The target was tumor necrosis factor alpha-induced protein 8-like protein from Neocopepoda.

Target sequence: MTADFKALDIGYEVQRSFANKFFSNKNVAKGLIDDTSAALLDELYRLVKIYTQSKKEAEKIVKNIIKISVKIGMLERSDKFSGNEKHALLNIQRNLRTVAMTLISFYQVDHTYDRNFLIRYVSDLQSDLKTLVKPHLTEKSLGRIDQVLDFFSNAQFLDSLYVPHKNQDAAKQMGVLMDLLNKCMEEGVL

Starting minibinder sequence: GLTREERLNLAAARRVVAANAGTPAEAELSQRRTRRLVRFFAEKIGEIDAAGESDDGELRERQRHDRRLFRRFLNLMQVILAALDRRARELN

The two are predicted to dock like this:
């Protein structure tokens, strides 16, 4: 599985393609996706594959996450965001950390699970991301944001992760994901 | 007596200790991660309180709901941390 989907390689490909199209500088600088984030994305692919039972769907969802993340990272690295947009990005990052910390908490103790809280924060992230990137990226990128966040805000999907007696394979995969998510937080990446 | 939520939190803390604090190294890692959660949720509550109540009834209700939820997370993580602290002392 890890040999078939490599978030690190996909990240470099997206960086190269985006830099070529939007910046005249084709220098392949430091990768935007670190090793721990790449591991998290690889294991997220496995979780989405378990739920969808589709290699193609899982690749599409996680590849879109990589494309969105890399493009925002390249815009930030290239100083393309205004002061107001930098503030908006900081707020998006804070809300993403809130989602991450609540996911970890829900996994540890299932009686705290609140689906509507997650749906609201994911929907807010979706709206904020589209507003941030609309002046800079194409309608295709806006569509990728919708595809990803519509998937992760789906009540049936969220319940499949946290409601007891759903799927033993998914439960084990959630444990792997939460450990990697903790590592991302500890390393300052997230 | 204890409320239902307090009983659930204590039971959850016992499960976390049993699963994650069998050795001094495991207990120490769990303590660090739990302290981060405590700090994070306390900070979220502080942010809501500093912003004050909104004049917009819909936003005010969301703030109250979020504050209540973050309070529940904070209470839970504090119970877990206390249990981990006790376990760490036992392992020394």
């Amino acid at each position: 599985m890890t040999a078939d989907f490599k978030a690190l390689d996909i990240g470099y490909e997206v960086q190269r393609s985006f830099a070529n199209k939007f910046f005249s500088n084709k220098n392949v600088a430091k990768g935007l996706i670190d090793d721990t984030s790449a591991a998290l994305l690889d294991e997220l692919y496995r979780l989405v594959k378990i739920y969808t039972q589709s290699k193609k769907e899982a690749e599409k969802i996680v590849k879109n996450i990589i494309k969105i993340s890399v493009k925002i990272g390249m815009l930030e690295r290239s100083d393309k965001f205004s002061g107001n947009e930098k503030h908006a990005l900081l707020n998006i990052q804070r809300n993403l950390r809130t989602v991450a910390m609540t996911l970890i908490s829900f996994y540890q103790v299932d009686h705290t699970y609140d689906r509507n809280f997650l749906i609201r924060y994911v929907s807010d992230l979706q709206s904020d991301l589209k507003t941030l990137v609309k002046p800079h990226l194409t309608e295709k990128s806006l569509g990728r944001i919708d595809q990803v966040l519509d998937f992760f805000s789906n009540a049936q999907f969220l319940d499949s992760l946290y409601v007891p007696h759903k799927n033993q394979d998914a439960a084990k995969q959630m444990g792997v994901l939460m450990d990697l998510l903790n590592k991302c937080m500890e390393e300052g990446v997230l | 007596g204890l409320t239902r939520e307090e009983r659930l939190n204590l039971a959850a803390a016992r499960r976390v200790v049993a699963a994650n604090a069998g050795t001094p190294a495991e207990a120490e890692l769990s303590q660090r991660r739990t302290r981060r959660l405590v700090r994070f949720f306390a900070e979220k509550i502080g942010e809501i309180d500093a912003a004050g109540e909104s004049d917009d009834g819909e936003l005010r209700e969301r703030q109250r709901h979020d504050r209540r939820l973050f309070r529940r997370f904070l209470n839970l993580m504090q119970v877990i941390l206390a249990a981990l602290d006790r376990r760490a002392r036992e392992l020394n």

All structures were predicted, and effects on binding were inferred from their calculated interface scores, not measured.

## Candidate 1: Asp66 to Asn

Changing Asp66 to Asn in the binder's third helix was predicted to impair binding severely. Asp66 had rested against target Phe117 and formed a salt bridge with target Arg120. Asn, similar in size but neutral, only grazed target Phe117 and Tyr121, and the binder shifted on the target. The negative charge probably helped hold this helix in position, and Asp66 was kept.

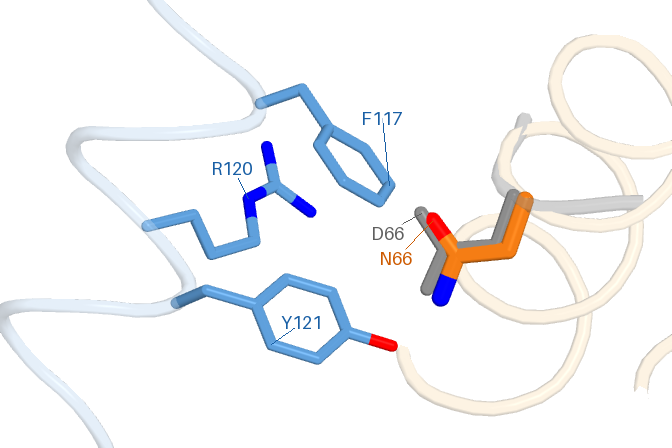
Asp66 to Asn near target Phe117, Arg120 and Tyr121, with the old side chain in gray, the new one in orange and target residues in blue. Each close-up shows one of several predicted models, with close polar atoms joined by dashes; the text counts only contacts that most of the models share.

## Candidate 2: Phe40 to Arg, Glu47 to His

Two edits in helix 2, Phe40 to Arg and Glu47 to His, ranked far lower than the parent sequence. Phe40 had covered target Arg97, Thr98 and Met101, while Glu47 had paired with target Arg94. The new complex could not be modelled reliably, so its contacts were unknown. Replacing a hydrophobic ring with a positive charge beside target Arg97 was a plausible cause, though the two edits were not separated.

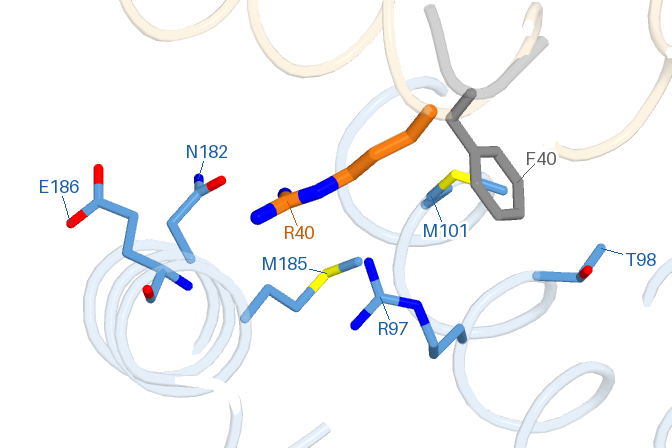
Phe40 to Arg, shown with target residues including Arg97, Thr98 and Met101.

## Candidate 3: Phe40 to Ile, Leu76 to Tyr

The calculation disfavored Phe40 to Ile combined with Leu76 to Tyr in helix 3. Ile40 still reached target Met101 but no longer Arg97 or Thr98, whereas Tyr76 lay against target Val109 as Leu had. Binder Arg36 also lost touch with target Met101, and binder Lys44 lost its hydrogen bond to target Thr98. The losses clustered around position 40, suggesting that a smaller, branched side chain could not stand in for the broad ring, although Tyr76 may have contributed.

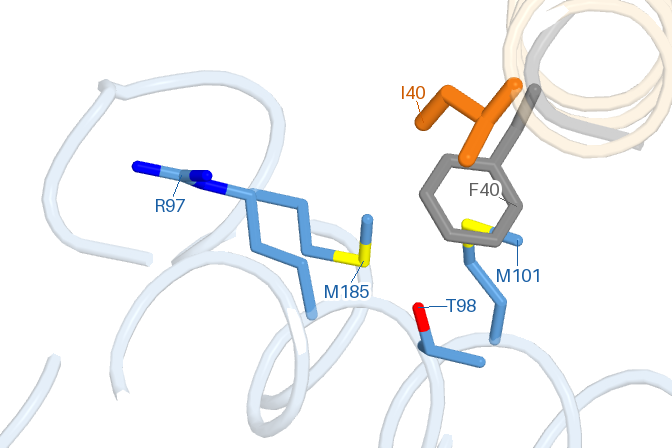
Phe40 to Ile beside target Arg97, Thr98, Met101 and Met185.

## Candidate 4: Glu47 to Ile

Glu47 to Ile left the ranking about the same. The salt bridge to target Arg94 disappeared, and Ile found no lasting partner. Binder Lys44 also ceased to sit near that arginine, so the loss of an attraction may have been offset by the loss of a repulsion. Alternatively, the bridge may have been worth little, as is common for charge pairs exposed to water. The edit was not carried forward.

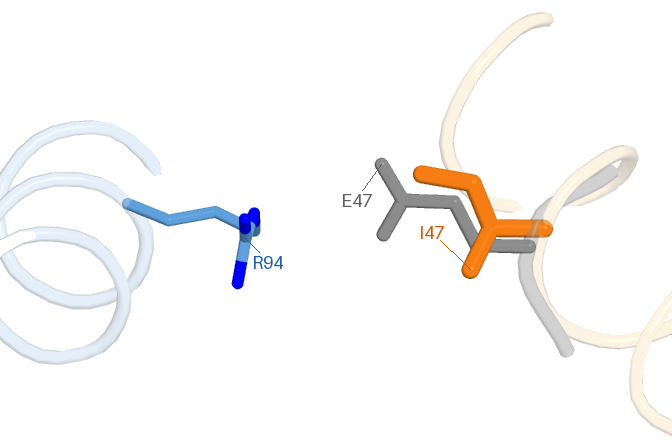
Glu47 to Ile with target Arg94.

## Candidate 5: Arg33 to Lys

In helix 2, Arg33 to Lys was expected to hurt binding badly. Arg33 had bridged to both Asp179 and Glu186 of the target while lying along target Asn182. Lys kept only the Asn182 contact. Positive charge alone was apparently insufficient: arginine reaches farther, and its flat guanidinium group can engage separate carboxylates more readily than lysine's amine can.

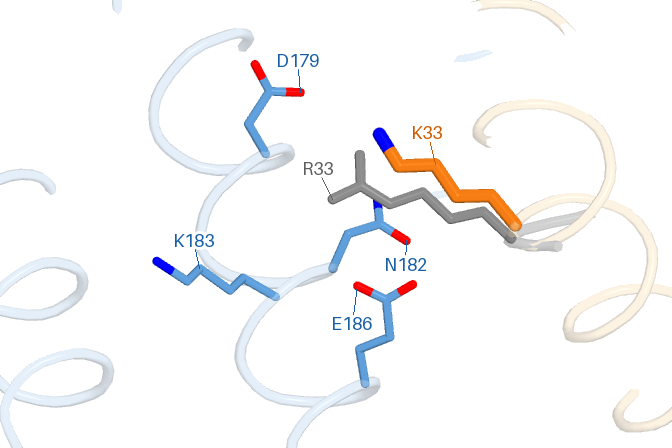
Arg33 to Lys among target Asp179, Asn182, Lys183 and Glu186.

## Candidate 6: Arg36 to Trp, Phe40 to Gln

The candidate with Arg36 to Trp and Phe40 to Gln, a turn apart on helix 2, was inferior by the score. Trp36 retained arginine's contacts with target Met101 and Met185 and added Ile104, but Gln40 met only Met101 of the ring's former partners.

Elsewhere, binder Arg15 gained a salt bridge to target Asp110 and binder Thr34 a hydrogen bond to target Gln108, while binder Asn9 and Ala12 let go of target His111 and Val109, respectively. Reduced coverage at position 40 may again have mattered, but the cost could not be assigned to either edit.

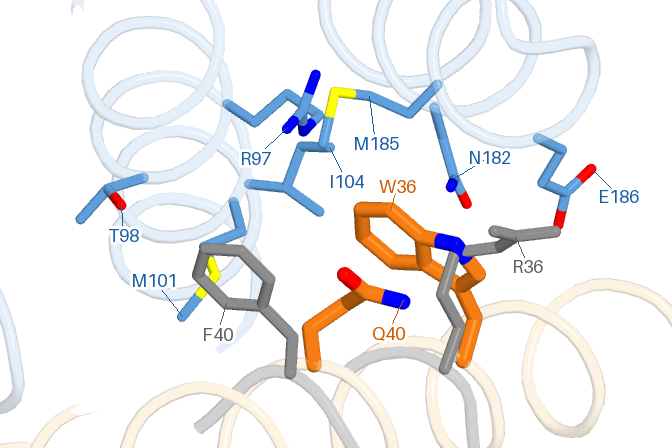
Arg36 to Trp and Phe40 to Gln, with target residues including Arg97, Thr98, Met101, Ile104 and Met185.

## Candidate 7: Met77 to Asn

Met77 to Asn, in helix 3, was predicted to improve binding. Met had pressed against target Ser105, whereas Asn only brushed target Ser105 and Gln108. Binder Phe41 lost its contact with that serine, and the bridge from binder Glu47 to target Arg94 dropped out, so the contacts did not readily explain the gain. A short amide may have suited these polar neighbors better than a long hydrophobic side chain. This candidate became the parent sequence.

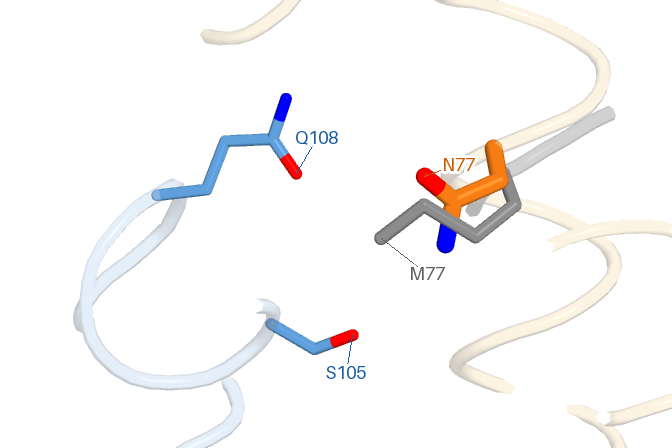
Met77 to Asn next to target Ser105 and Gln108.

## Candidate 8: Arg33 to Asn, Asp66 to Phe

Arg33 to Asn together with Asp66 to Phe was strongly disfavored relative to the new parent sequence. Asn33 touched target Asn182 but could not form salt bridges with Asp179 or Glu186. Phe66 settled against target Phe117 and Tyr121, giving up the bridge to Arg120. New charge pairs, binder Arg32 with target Glu186 and binder Glu47 with target Arg94, did not rescue the candidate. Losing the original salt bridges on both helices probably outweighed the added aromatic contact.

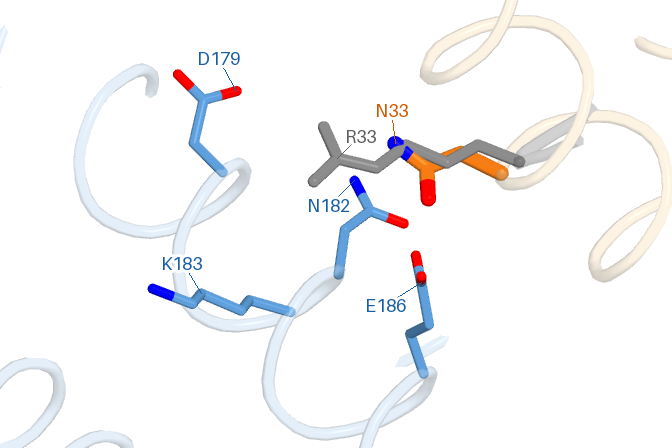
Arg33 to Asn with target Asp179, Asn182, Lys183 and Glu186.

## Candidate 9: Arg33 to Leu

On its own, Arg33 to Leu ranked far lower. Leu leaned on target Ile104 and left the acidic pair of Asp179 and Glu186. Binder Arg36 took over a bridge to target Glu186 and hydrogen-bonded to Asn182, but gave up Met185. A hydrogen bond from binder His65 to target Asp114 was also lost. As with Lys and Asn at position 33, no replacement bridge to target Asp179 appeared, which suggested that a neighboring arginine could do only part of the job.

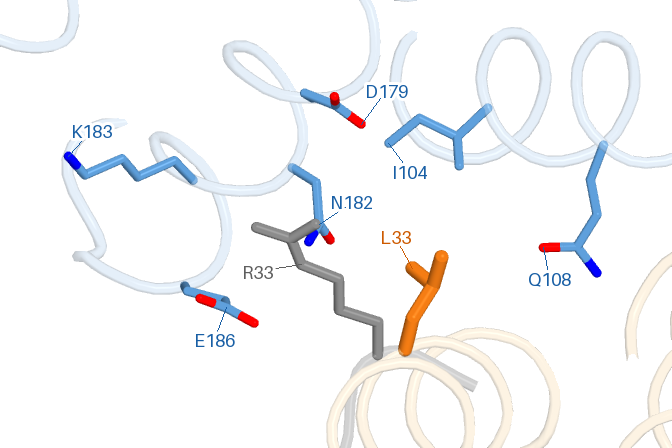
Arg33 to Leu, shown with target residues including Ile104, Asp179, Asn182 and Glu186.

## Candidate 10: Arg36 to Val, Phe70 to Met

Pairing Arg36 to Val with Phe70 to Met in helix 3 was predicted to impair binding greatly. The long Arg36 side chain had lain across target Met101, Met185 and Glu186, while Val scarcely reached Met101. Phe70 had spanned target Thr98 and Phe117, and Met held on to Phe117 alone. Both edits thinned the packing, which likely explained the drop, though their shares were unknown.

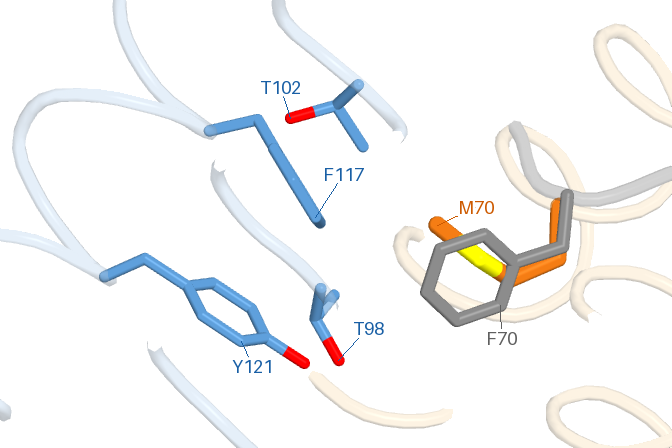
Phe70 to Met near target Thr98, Thr102, Phe117 and Tyr121.

## Candidate 11: Ala12 to Tyr, Leu37 to Gln

With Ala12 to Tyr in helix 1 and Leu37 to Gln in helix 2, the binder was inferior by the score. Tyr12 kept alanine's contact with target Val109, added His111 and hydrogen-bonded to Asp110. Gln37 stayed against target Met101 and gained a hydrogen bond to Ser105. However, binder Asn9 lost its bond to target His111. That loss, or the cost of removing water from polar groups, may have outweighed the new hydrogen bonds.

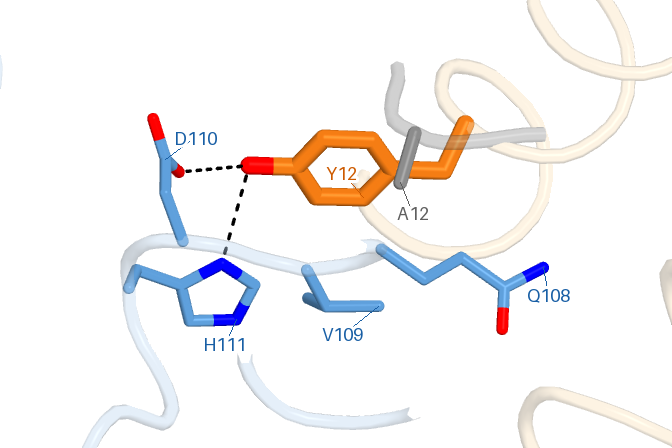
Ala12 to Tyr alongside target Gln108, Val109, Asp110 and His111.

## Candidate 12: Arg36 to Trp, Phe40 to Ser

Arg36 to Trp, this time with Phe40 to Ser, was expected to hurt. Trp again covered target Met101, Ile104 and Met185, and Ser40 kept target Met101 without reaching Arg97 or Thr98. Binder Arg33 lost its bridge to target Glu186, and binder Asn9 its bond to target His111. Ile, Gln and Ser at position 40 had all surrendered the same contacts in lower-ranked candidates. This pointed to a preference for the ring, although each came with a second edit.

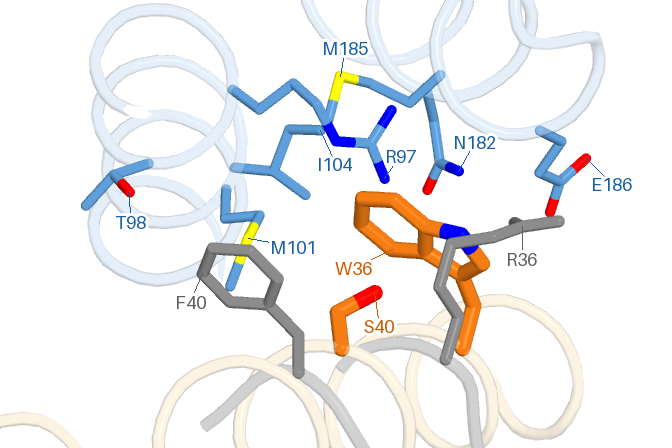
Arg36 to Trp and Phe40 to Ser, with target residues including Arg97, Met101, Ile104, Met185 and Glu186.

## Candidate 13: Asp55 to Ser, Phe73 to Leu

The calculation strongly favored Asp55 to Ser, in a loop, combined with Phe73 to Leu in helix 3. Position 55 made no persistent contact with the target before or after. Phe73 had met target Thr102, Ser105, Phe106 and Thr112, and Leu kept only Phe106 and Thr112. Nearby packing grew, however: binder Leu37, Phe41 and Leu69 gained contacts with target Ile104, Ser105 and Phe106, respectively.

The smaller Leu may have let helices 2 and 3 seat more closely, but an effect of Ser55 on loop shape or overall charge could not be excluded. Both edits joined Asn77 in the parent sequence.

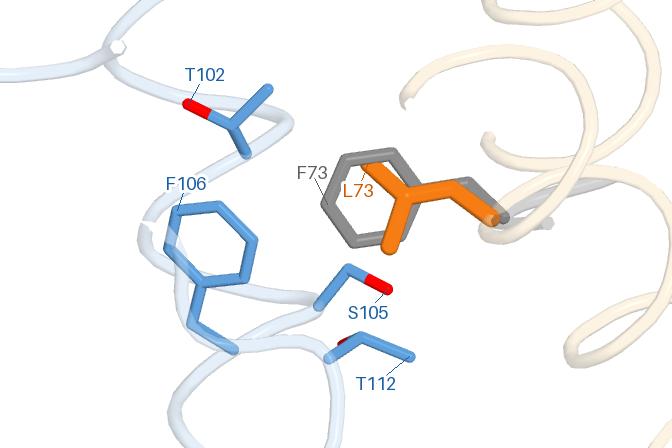
Phe73 to Leu among target Thr102, Ser105, Phe106 and Thr112.

## Candidate 14: Arg62 to Gln, Phe70 to Leu

Arg62 to Gln and Phe70 to Leu, both in helix 3, ranked about level with the updated parent sequence. Gln62 still lay against target Arg120, shedding both the like-charge clash with it and the salt bridge to target Asp124, changes that may have cancelled. Leu70 lost the ring's contacts with target Thr98 and Phe117, and binder Lys44 lost its bond to that threonine. Phe70 thus seemed dispensable in this setting, unless a gain from Gln62 masked its loss. Neither edit was kept.

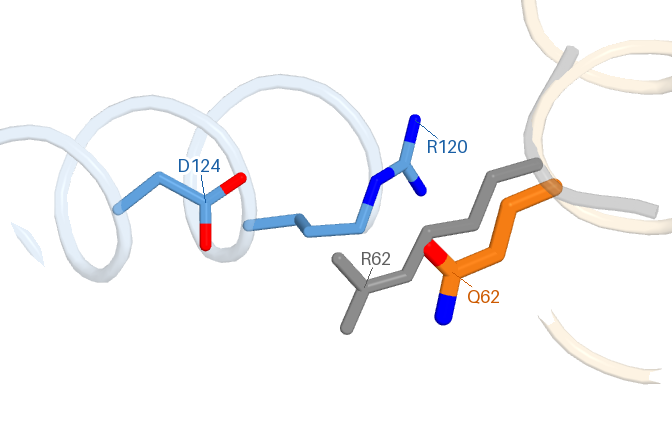
Arg62 to Gln with target Arg120 and Asp124.

## Candidate 15: Lys44 to Ala

Predicted binding was essentially unchanged by Lys44 to Ala in helix 2. Lys had hydrogen-bonded to target Thr98 while holding its positive charge near target Arg94. Ala did neither, and binder Asp66 picked up a hydrogen bond to target Tyr121. The benefits and costs of the lysine probably came close to balancing, and the parent sequence was retained.

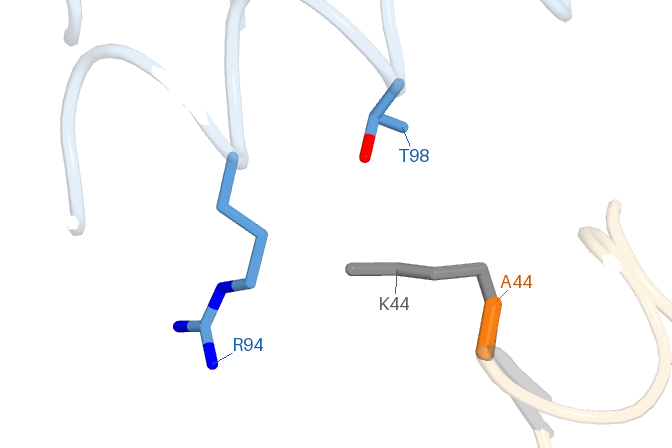
Lys44 to Ala near target Arg94 and Thr98.

## Candidate 16: Leu8 to Phe

Leu8 to Phe, in helix 1, was roughly neutral by the score. Phe traded leucine's contact with target His111 for Val109 and Thr112. Binder Asn9 and Arg72 lost their hydrogen bonds to target His111, and binder Leu73 parted from target Thr112. The larger ring seemed to rearrange this region without a net benefit, and it was not carried forward.

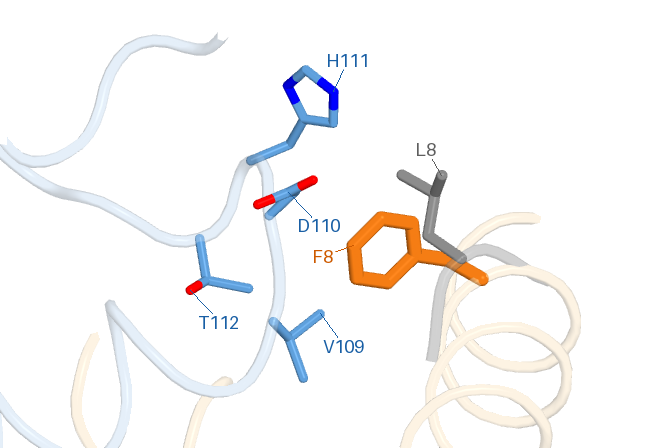
Leu8 to Phe beside target Val109, Asp110, His111 and Thr112.

## Final sequence and design preferences

Candidate 13 was the best overall and ranked far higher than the start. It carried Asp55 to Ser, Phe73 to Leu and Met77 to Asn, and its interface was predicted with confidence.

Final sequence: GLTREERLNLAAARRVVAANAGTPAEAELSQRRTRRLVRFFAEKIGEIDAAGESSDGELRERQRHDRRLFRRLLNLNQVILAALDRRARELN

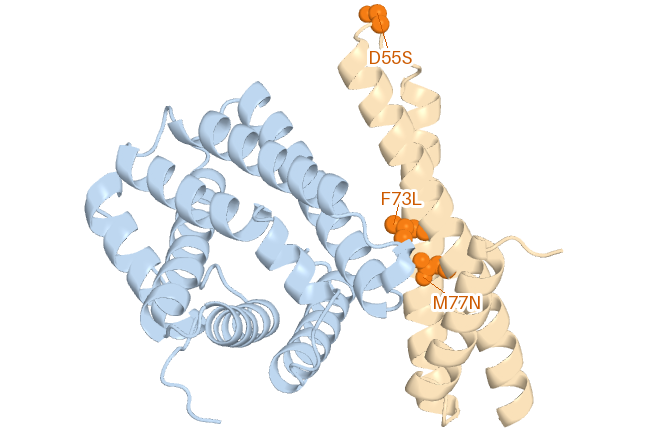
The final complex, with the target in pale blue, the binder in pale orange and the side chains that differ from the start as orange spheres.

The predictions most clearly favored two charged anchors on the binder: Arg33, bridging target Asp179 and Glu186, and Asp66, pairing with target Arg120. Between them, they favored broad packing around target Met101 from an aromatic Phe40, a hydrophobic Leu37 and a long Arg36, although that evidence came from paired edits. Near target Ser105 and Phe106, they preferred more compact binder residues: Asn77, which hydrogen-bonded to the serine in the final model, and Leu73, tested only alongside Ser55.

Binder positions 8, 44 and 47 tolerated the edits tried, as did Gln62 and Leu70 together. By these calculations, the changes to avoid were replacing either anchor, even conservatively, shrinking the side chains over target Met101, and adding bulk or polar groups that gained new contacts at the expense of existing ones.